The target is the cyanophage baseplate Pam3 plug gp18 domain-containing protein.

Target sequence: MTIEEIPLTADNQQFSITLAGTTWQVRILWRGSCWVMDLQDERGEALVSGLPLVTGVDLLAQYAWLQPGIKLIVVCDANGQDYPTQTDLGSSSHLVVITE

Starting nanobody (VHH), numbered sequentially along the chain: QLQLQESGPGLVKPSETLSLTCTVSGGSVSSGGTIWGWIRQPPGKGLEWIGHIFNKGKTLYEPSLENRVTISVDTSKNQFSLKLSSVTAADTAVYYCARYSIKDKSDHRGQGTLVTVSS

Nothing here is measured in a lab: the structures and the call on each effect are computed predictions.

## Candidate 1: G33S

For G33S, the call is no difference in predicted binding. In the binder's CDR1, G33 already makes a backbone hydrogen bond to target D77. Serine keeps it and adds hydrogen bonds to target D77 and H94, which may only repay the cost of taking those groups away from water. The starting design remains the running best.

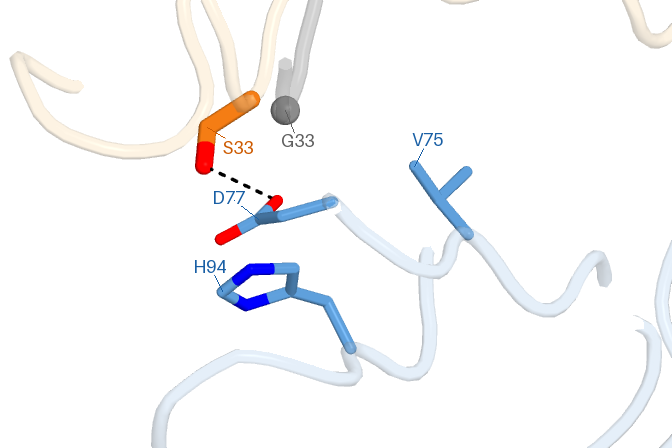
G33S beside target V75, D77 and H94, with the old residue in gray, the new side chain in orange and target residues in blue. These views use one predicted model apiece and draw its polar contacts as dashes; the description keeps to bonds found in a majority of the models.

## Candidate 2: G33S+I102L

As long as G33S+I102L is included, the binder is expected to track the running best closely. In CDR3, I102 lies against target E5, V75, H94 and V96, and leucine preserves its size and hydrophobicity. That could explain the tolerance, but the variant's placement is too uncertain to tell. Neither substitution is kept.

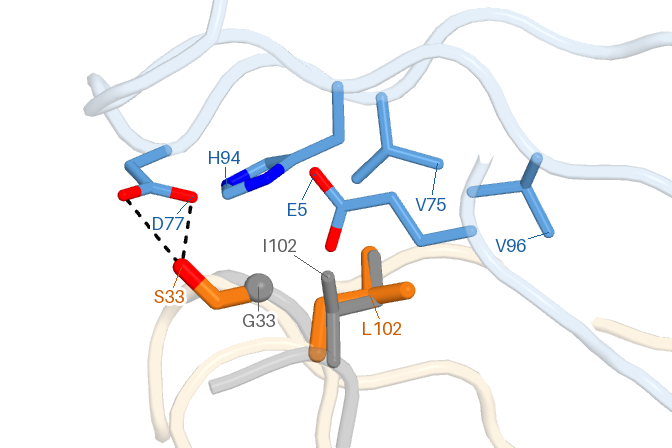
G33S+I102L with target E5, V75, D77, H94 and V96.

## Candidate 3: F54Y

Were the binder to take on F54Y, the predicted result would be better binding. In CDR2, F54 rests on target G56 and I73. Tyrosine keeps both contacts, reaches target V75 and hydrogen-bonds to the G56 backbone, so its hydroxyl seems to add a polar contact at no cost in packing. Nearby, binder N55 gains a backbone hydrogen bond with target G80, and binder L60 meets target V57. F54Y is carried forward.

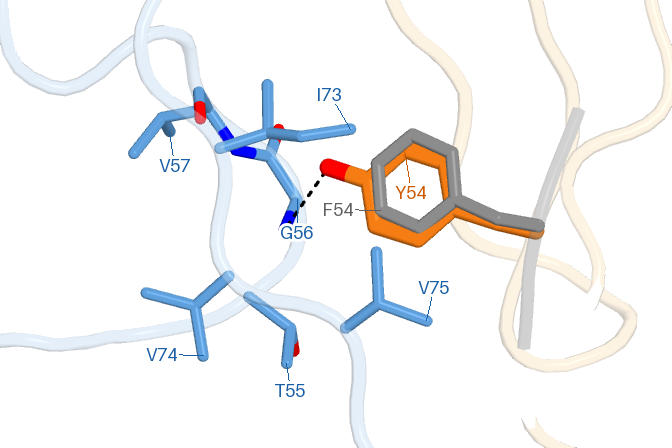
F54Y among target T55 to V57 and I73 to V75.

## Candidate 4: G57K

Predicted binding after G57K is reduced. Binder G57 has no stable contact, whereas lysine leans on target N79 and the pose moves. Binder Y54 gains a hydrogen bond to target D77 but loses its bond to G56 and its packing against I73, while binder I35 trades target V75 for I3. The rearrangement apparently costs more than it returns, and glycine stays.

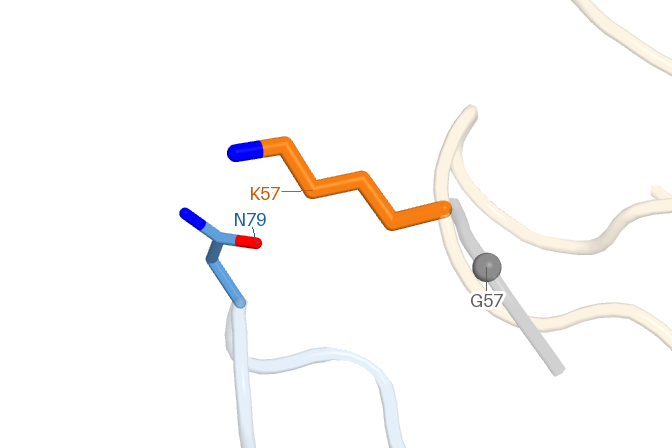
G57K next to target N79.

## Candidate 5: K58Q+L60F

With K58Q+L60F introduced, predicted affinity rises sharply. Replacing K58 gives up a salt bridge to target D82 and contact with G56, but glutamine packs against target C76 and hydrogen-bonds to the backbones of C76 and Q81. Phenylalanine retains leucine's contacts with target V57 and D58 and extends to K71 and I73, as a broad ring can.

The pose shifts too. Binder framework residues L47 and W49 pick up target M1 and I3, respectively, binder I35 moves from target V75 to V96, and binder Y54 loses its bond to target G56 and its contact with I73. Neither substitution is tested alone, so the credit goes to the pair, and both join the running best.

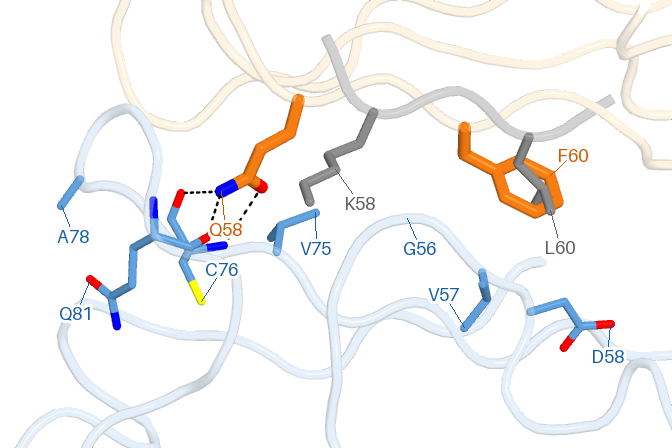
K58Q+L60F with target G56, V57, D58, C76 and Q81.

## Candidate 6: Y100E

For Y100E, the computed call is far worse. In CDR3, Y100 covers target I3 and E4 and hydrogen-bonds to the backbone of E5. The glutamate variant cannot be placed reliably. Likely causes are the missing ring and a negative charge brought beside two target glutamates. Tyrosine stays.

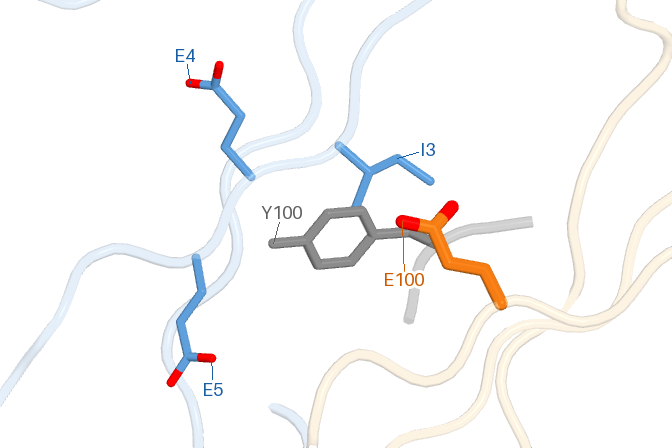
Y100E beside target I3, E4 and E5.

## Candidate 7: F60N

As long as it carries F60N, the binder is predicted to fall far short of the running best. F60 spans target V57, D58, K71 and I73, and no dependable pose emerges with asparagine. A small polar amide is presumably a poor replacement for a ring lying on so much aliphatic surface.

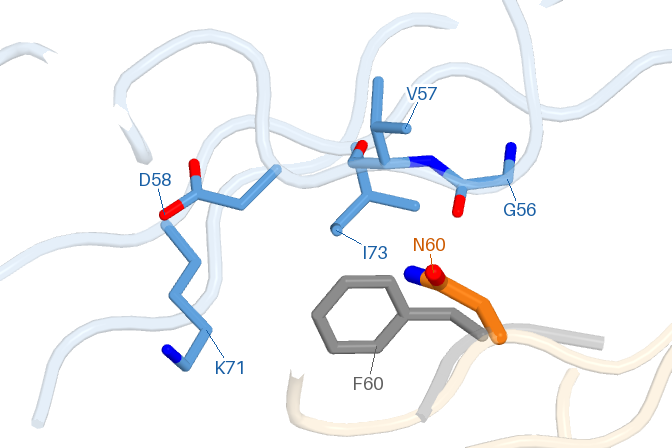
F60N laid onto the earlier design's pose, with target G56, V57, D58, K71 and I73.

## Candidate 8: N55M

Were the binder to take on N55M, a large loss of binding would be expected. N55 only grazes target D77, and methionine packs against that same residue, so the contacts do not explain the size of the drop. Asparagine may support the shape of CDR2, and it is retained.

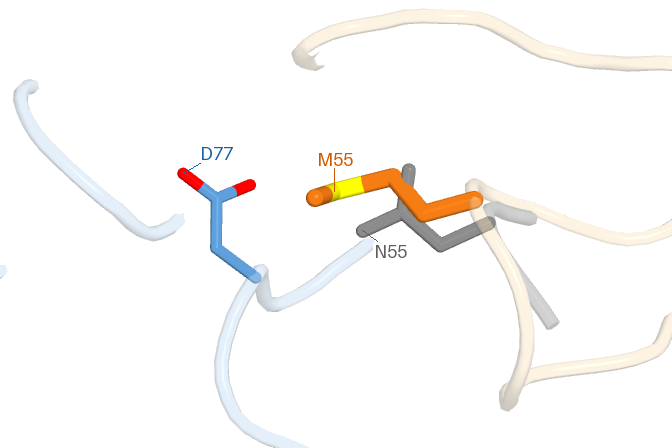
N55M next to target D77.

## Candidate 9: I102Q+D107Q

Modelled binding after I102Q+D107Q is greatly reduced. In the running best, I102 touches target H94 and D107 hydrogen-bonds to the backbone of target I3. The variant has no trustworthy pose from which to read new contacts. Making the hydrophobic position 102 polar could be the problem, but the two effects are not separated. The pair is dropped.

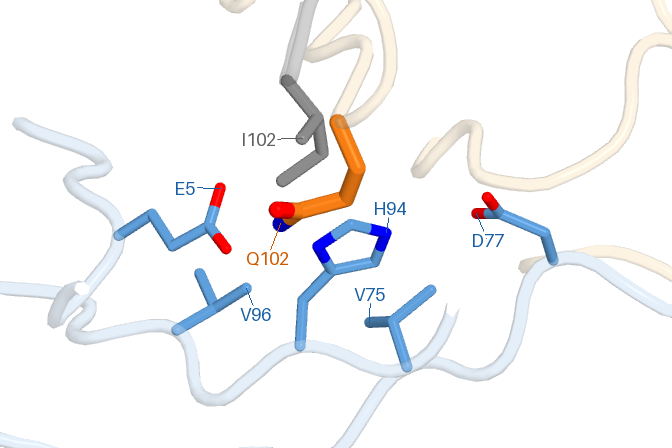
I102Q with target E5, V75, D77, H94 and V96.

## Candidate 10: T34V+D107Q

With T34V+D107Q introduced, computed affinity rises. Binder position 34 makes no lasting target contact as either residue. Q107 keeps the hydrogen bond to the target I3 backbone and adds packing against I3, while removing a negative charge near an acidic stretch of the target.

That is a plausible source of the gain, though V34 could contribute through the shape of CDR1. Both are carried forward. The result also points toward I102Q as the liability in the previous candidate.

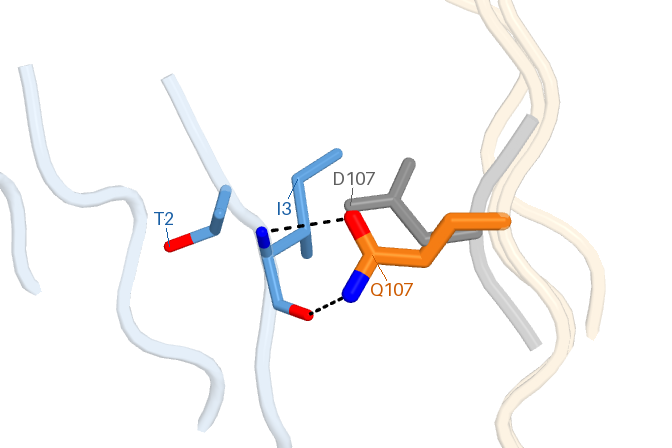
D107Q beside target T2 and I3.

## Candidate 11: F60L+Q107M

For F60L+Q107M, the prediction is far worse binding. The pair removes both the ring that spans target V57, D58, K71 and I73 and the amide at target I3. Methionine cannot donate a side-chain hydrogen bond as glutamine can, but the new pose is uncertain and this candidate alone cannot divide the blame. Neither is kept.

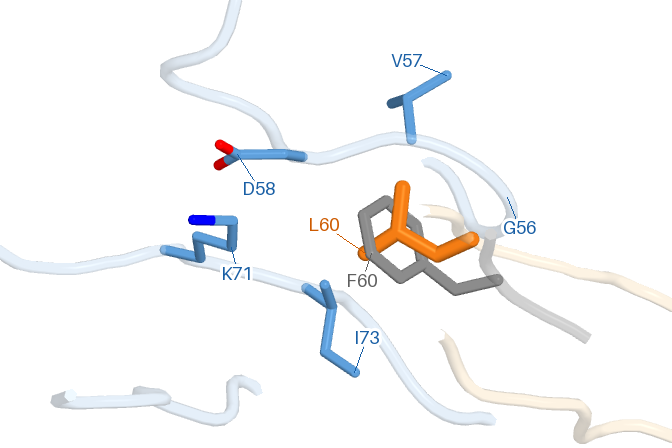
F60L with target G56, V57, D58, K71 and I73.

## Candidate 12: F60V

As long as F60V is included, the binder is expected to underperform the running best. Valine holds on to target V57 and I73 and touches G56, but loses D58 and K71. Binder Q107 also stops packing against target I3. Hydrophobicity alone seems insufficient at position 60.

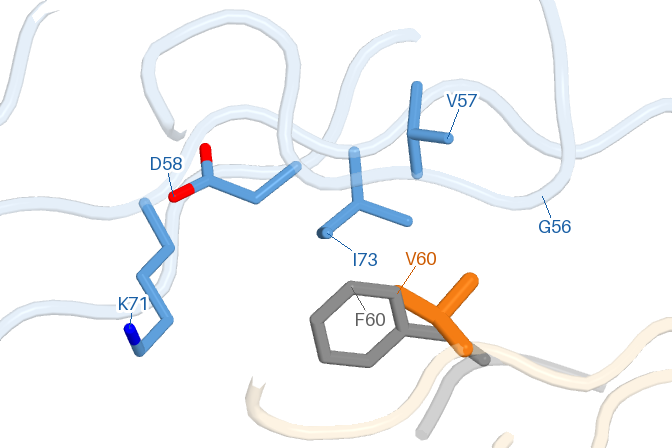
F60V among target G56, V57, D58, K71 and I73.

## Candidate 13: F60L+I102L

Were the binder to adopt F60L+I102L, the modelled result would be a large loss of binding. L60 contacts target G56, V57 and I73, again missing D58 and K71, while L102 keeps target H94 and adds V96. Elsewhere, binder I35 swaps target V96 for I3, binder L47 leaves target M1, and binder Y100 leaves target E4. I102L is tolerated alongside G33S in an earlier background, which makes F60L the likelier cause.

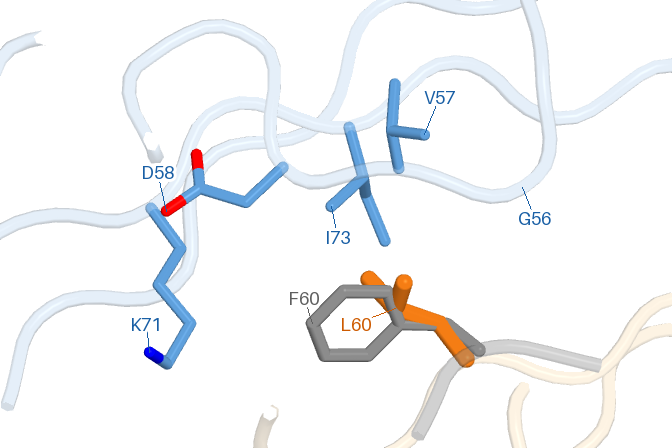
F60L beside target G56 to D58, K71 and I73.

## Candidate 14: Y54F

Predicted binding after Y54F is much reduced. In the current pose, Y54 lies against target V75 and C76 and hydrogen-bonds to D77. Without the hydroxyl, the ring settles on target I73, V75 and I98 and the binder shifts. Its framework residues I39 and L47 lose target M1, and a new salt bridge from binder K56 to target D82 does not rescue it.

Tyrosine thus beats phenylalanine in two backgrounds, with a different hydrogen-bond partner in each. This suggests that the hydroxyl helps position the binder.

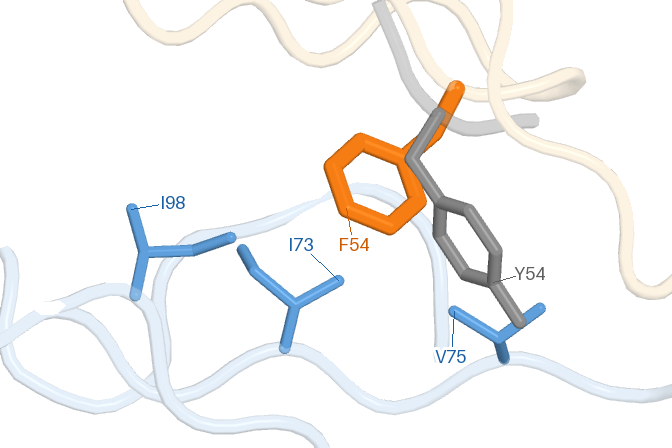
Y54F with the old binder laid onto the new pose, showing target I73, V75 and I98.

## Candidate 15: I35W+Y54D

With I35W+Y54D introduced, expected affinity falls steeply, and the pose is unresolved. Tryptophan may crowd the spot where I35 meets target V96. Aspartate removes the ring from target V75 and C76 and could repel D77. Either might be enough, and both are discarded.

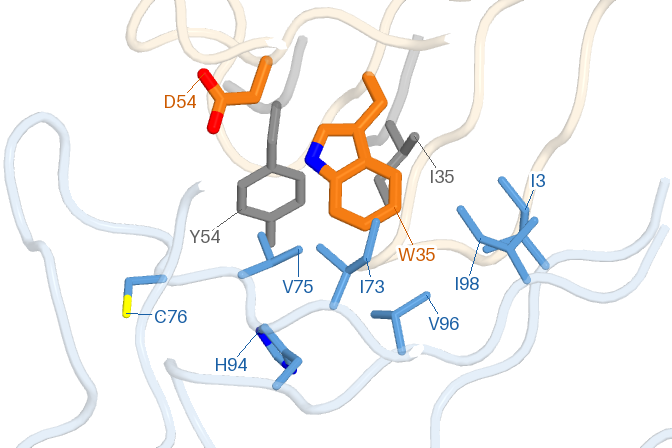
I35W+Y54D with target I3, I73, V75, C76, H94, V96 and I98.

## Candidate 16: G57E

For G57E, the call is no predicted difference. Glutamate reaches target N79 where glycine has no regular partner, while binder Y54 loses its packing against target C76, perhaps an even trade. The position can therefore accept a side chain, although the different background prevents attributing the contrast with G57K to charge. The running best keeps glycine.

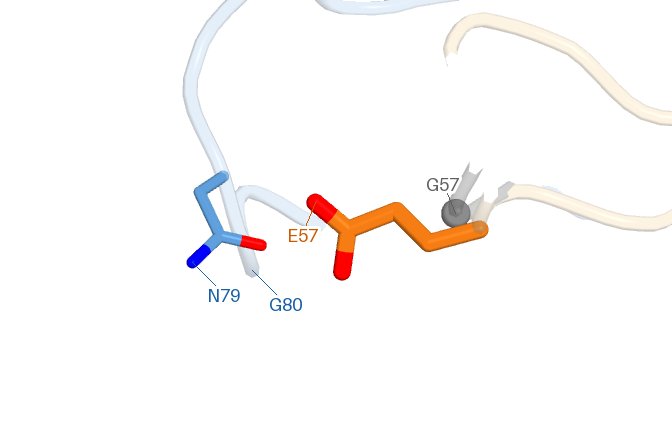
G57E beside target N79 and G80.

## Candidate 17: F60L

As long as F60L is present, the binder is predicted to trail the running best by a wide margin. Leucine retains only target V57 and I73. Binder W49 and Q107 lose their packing against target I3, and new contacts from binder I35 to target I3 and binder K105 to target E5 fail to compensate.

F60L alone could therefore account for the losses in candidates 11 and 13. The contacts do not clearly explain why the smaller valine suffers less, but both fall short of the aromatic ring.

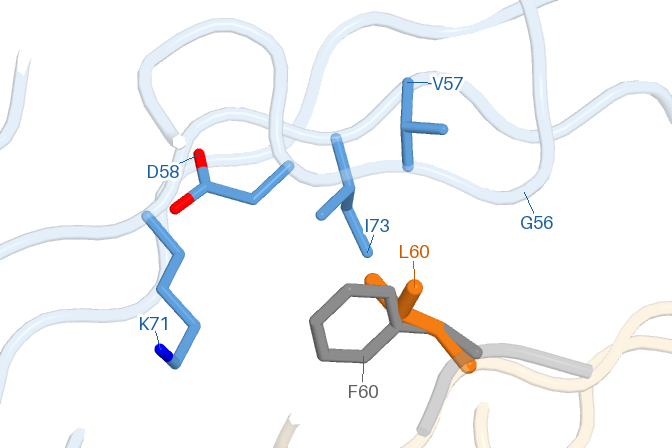
F60L among target G56, V57, D58, K71 and I73.

## Candidate 18: I35E

Were the binder to take on I35E, the prediction would be a large loss of binding. I35 sits against target V96, and the glutamate variant cannot be positioned with confidence. A carboxylate probably pays heavily for giving up water against this nonpolar surface. Isoleucine stays.

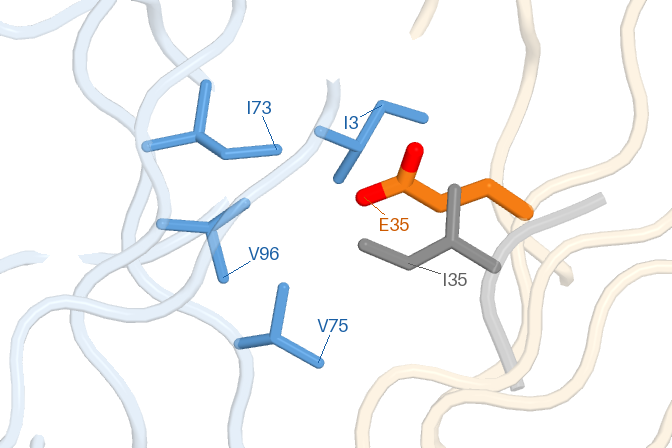
I35E with target I3, I73, V75 and V96.

## What the predictions favor

The overall best is candidate 10, which carries T34V+F54Y+K58Q+L60F+D107Q. It is predicted to bind far better than the starting nanobody, with a confidently modelled interface.

Final sequence: QLQLQESGPGLVKPSETLSLTCTVSGGSVSSGGVIWGWIRQPPGKGLEWIGHIYNKGQTFYEPSLENRVTISVDTSKNQFSLKLSSVTAADTAVYYCARYSIKDKSQHRGQGTLVTVSS

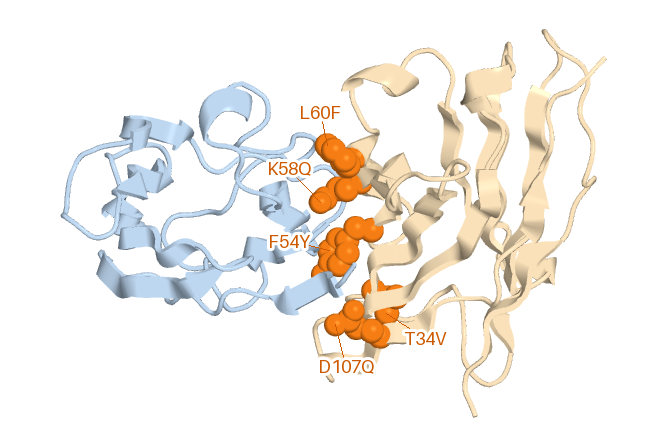
The whole final complex, with the target in pale blue, the binder in pale orange and side chains that differ from the start as orange spheres.

The predictions favor aromatic rings on the target's nonpolar side chains, with hydrogen bonds at their edges. The clearest preferences are binder F60 across target V57, D58, K71 and I73, binder Y54 on target V75 and C76 with its hydroxyl at D77, and binder Y100 along target I3 to E5.

Around these, neutral amides suit the target's exposed backbone: binder N55 bonds to target D77 in the final model, Q58 to target C76 and Q81, and Q107 to target I3. The evidence for both glutamines comes only from paired substitutions. Aliphatic side chains are favored at binder 35, facing target V96, and less certainly at 102, facing target H94. In the binder framework, I39, L47 and W49 gather around target M1 and E62 forms a salt bridge with target K71, though none is tested by substitution.

The predictions argue against replacing the ring at binder 60 with a smaller side chain, removing the hydroxyl at 54, placing an acid at 35 or 100, or using methionine at 55 or lysine at 57. An added contact is not enough by itself, so judge each one by what the rest of the interface gives up for it.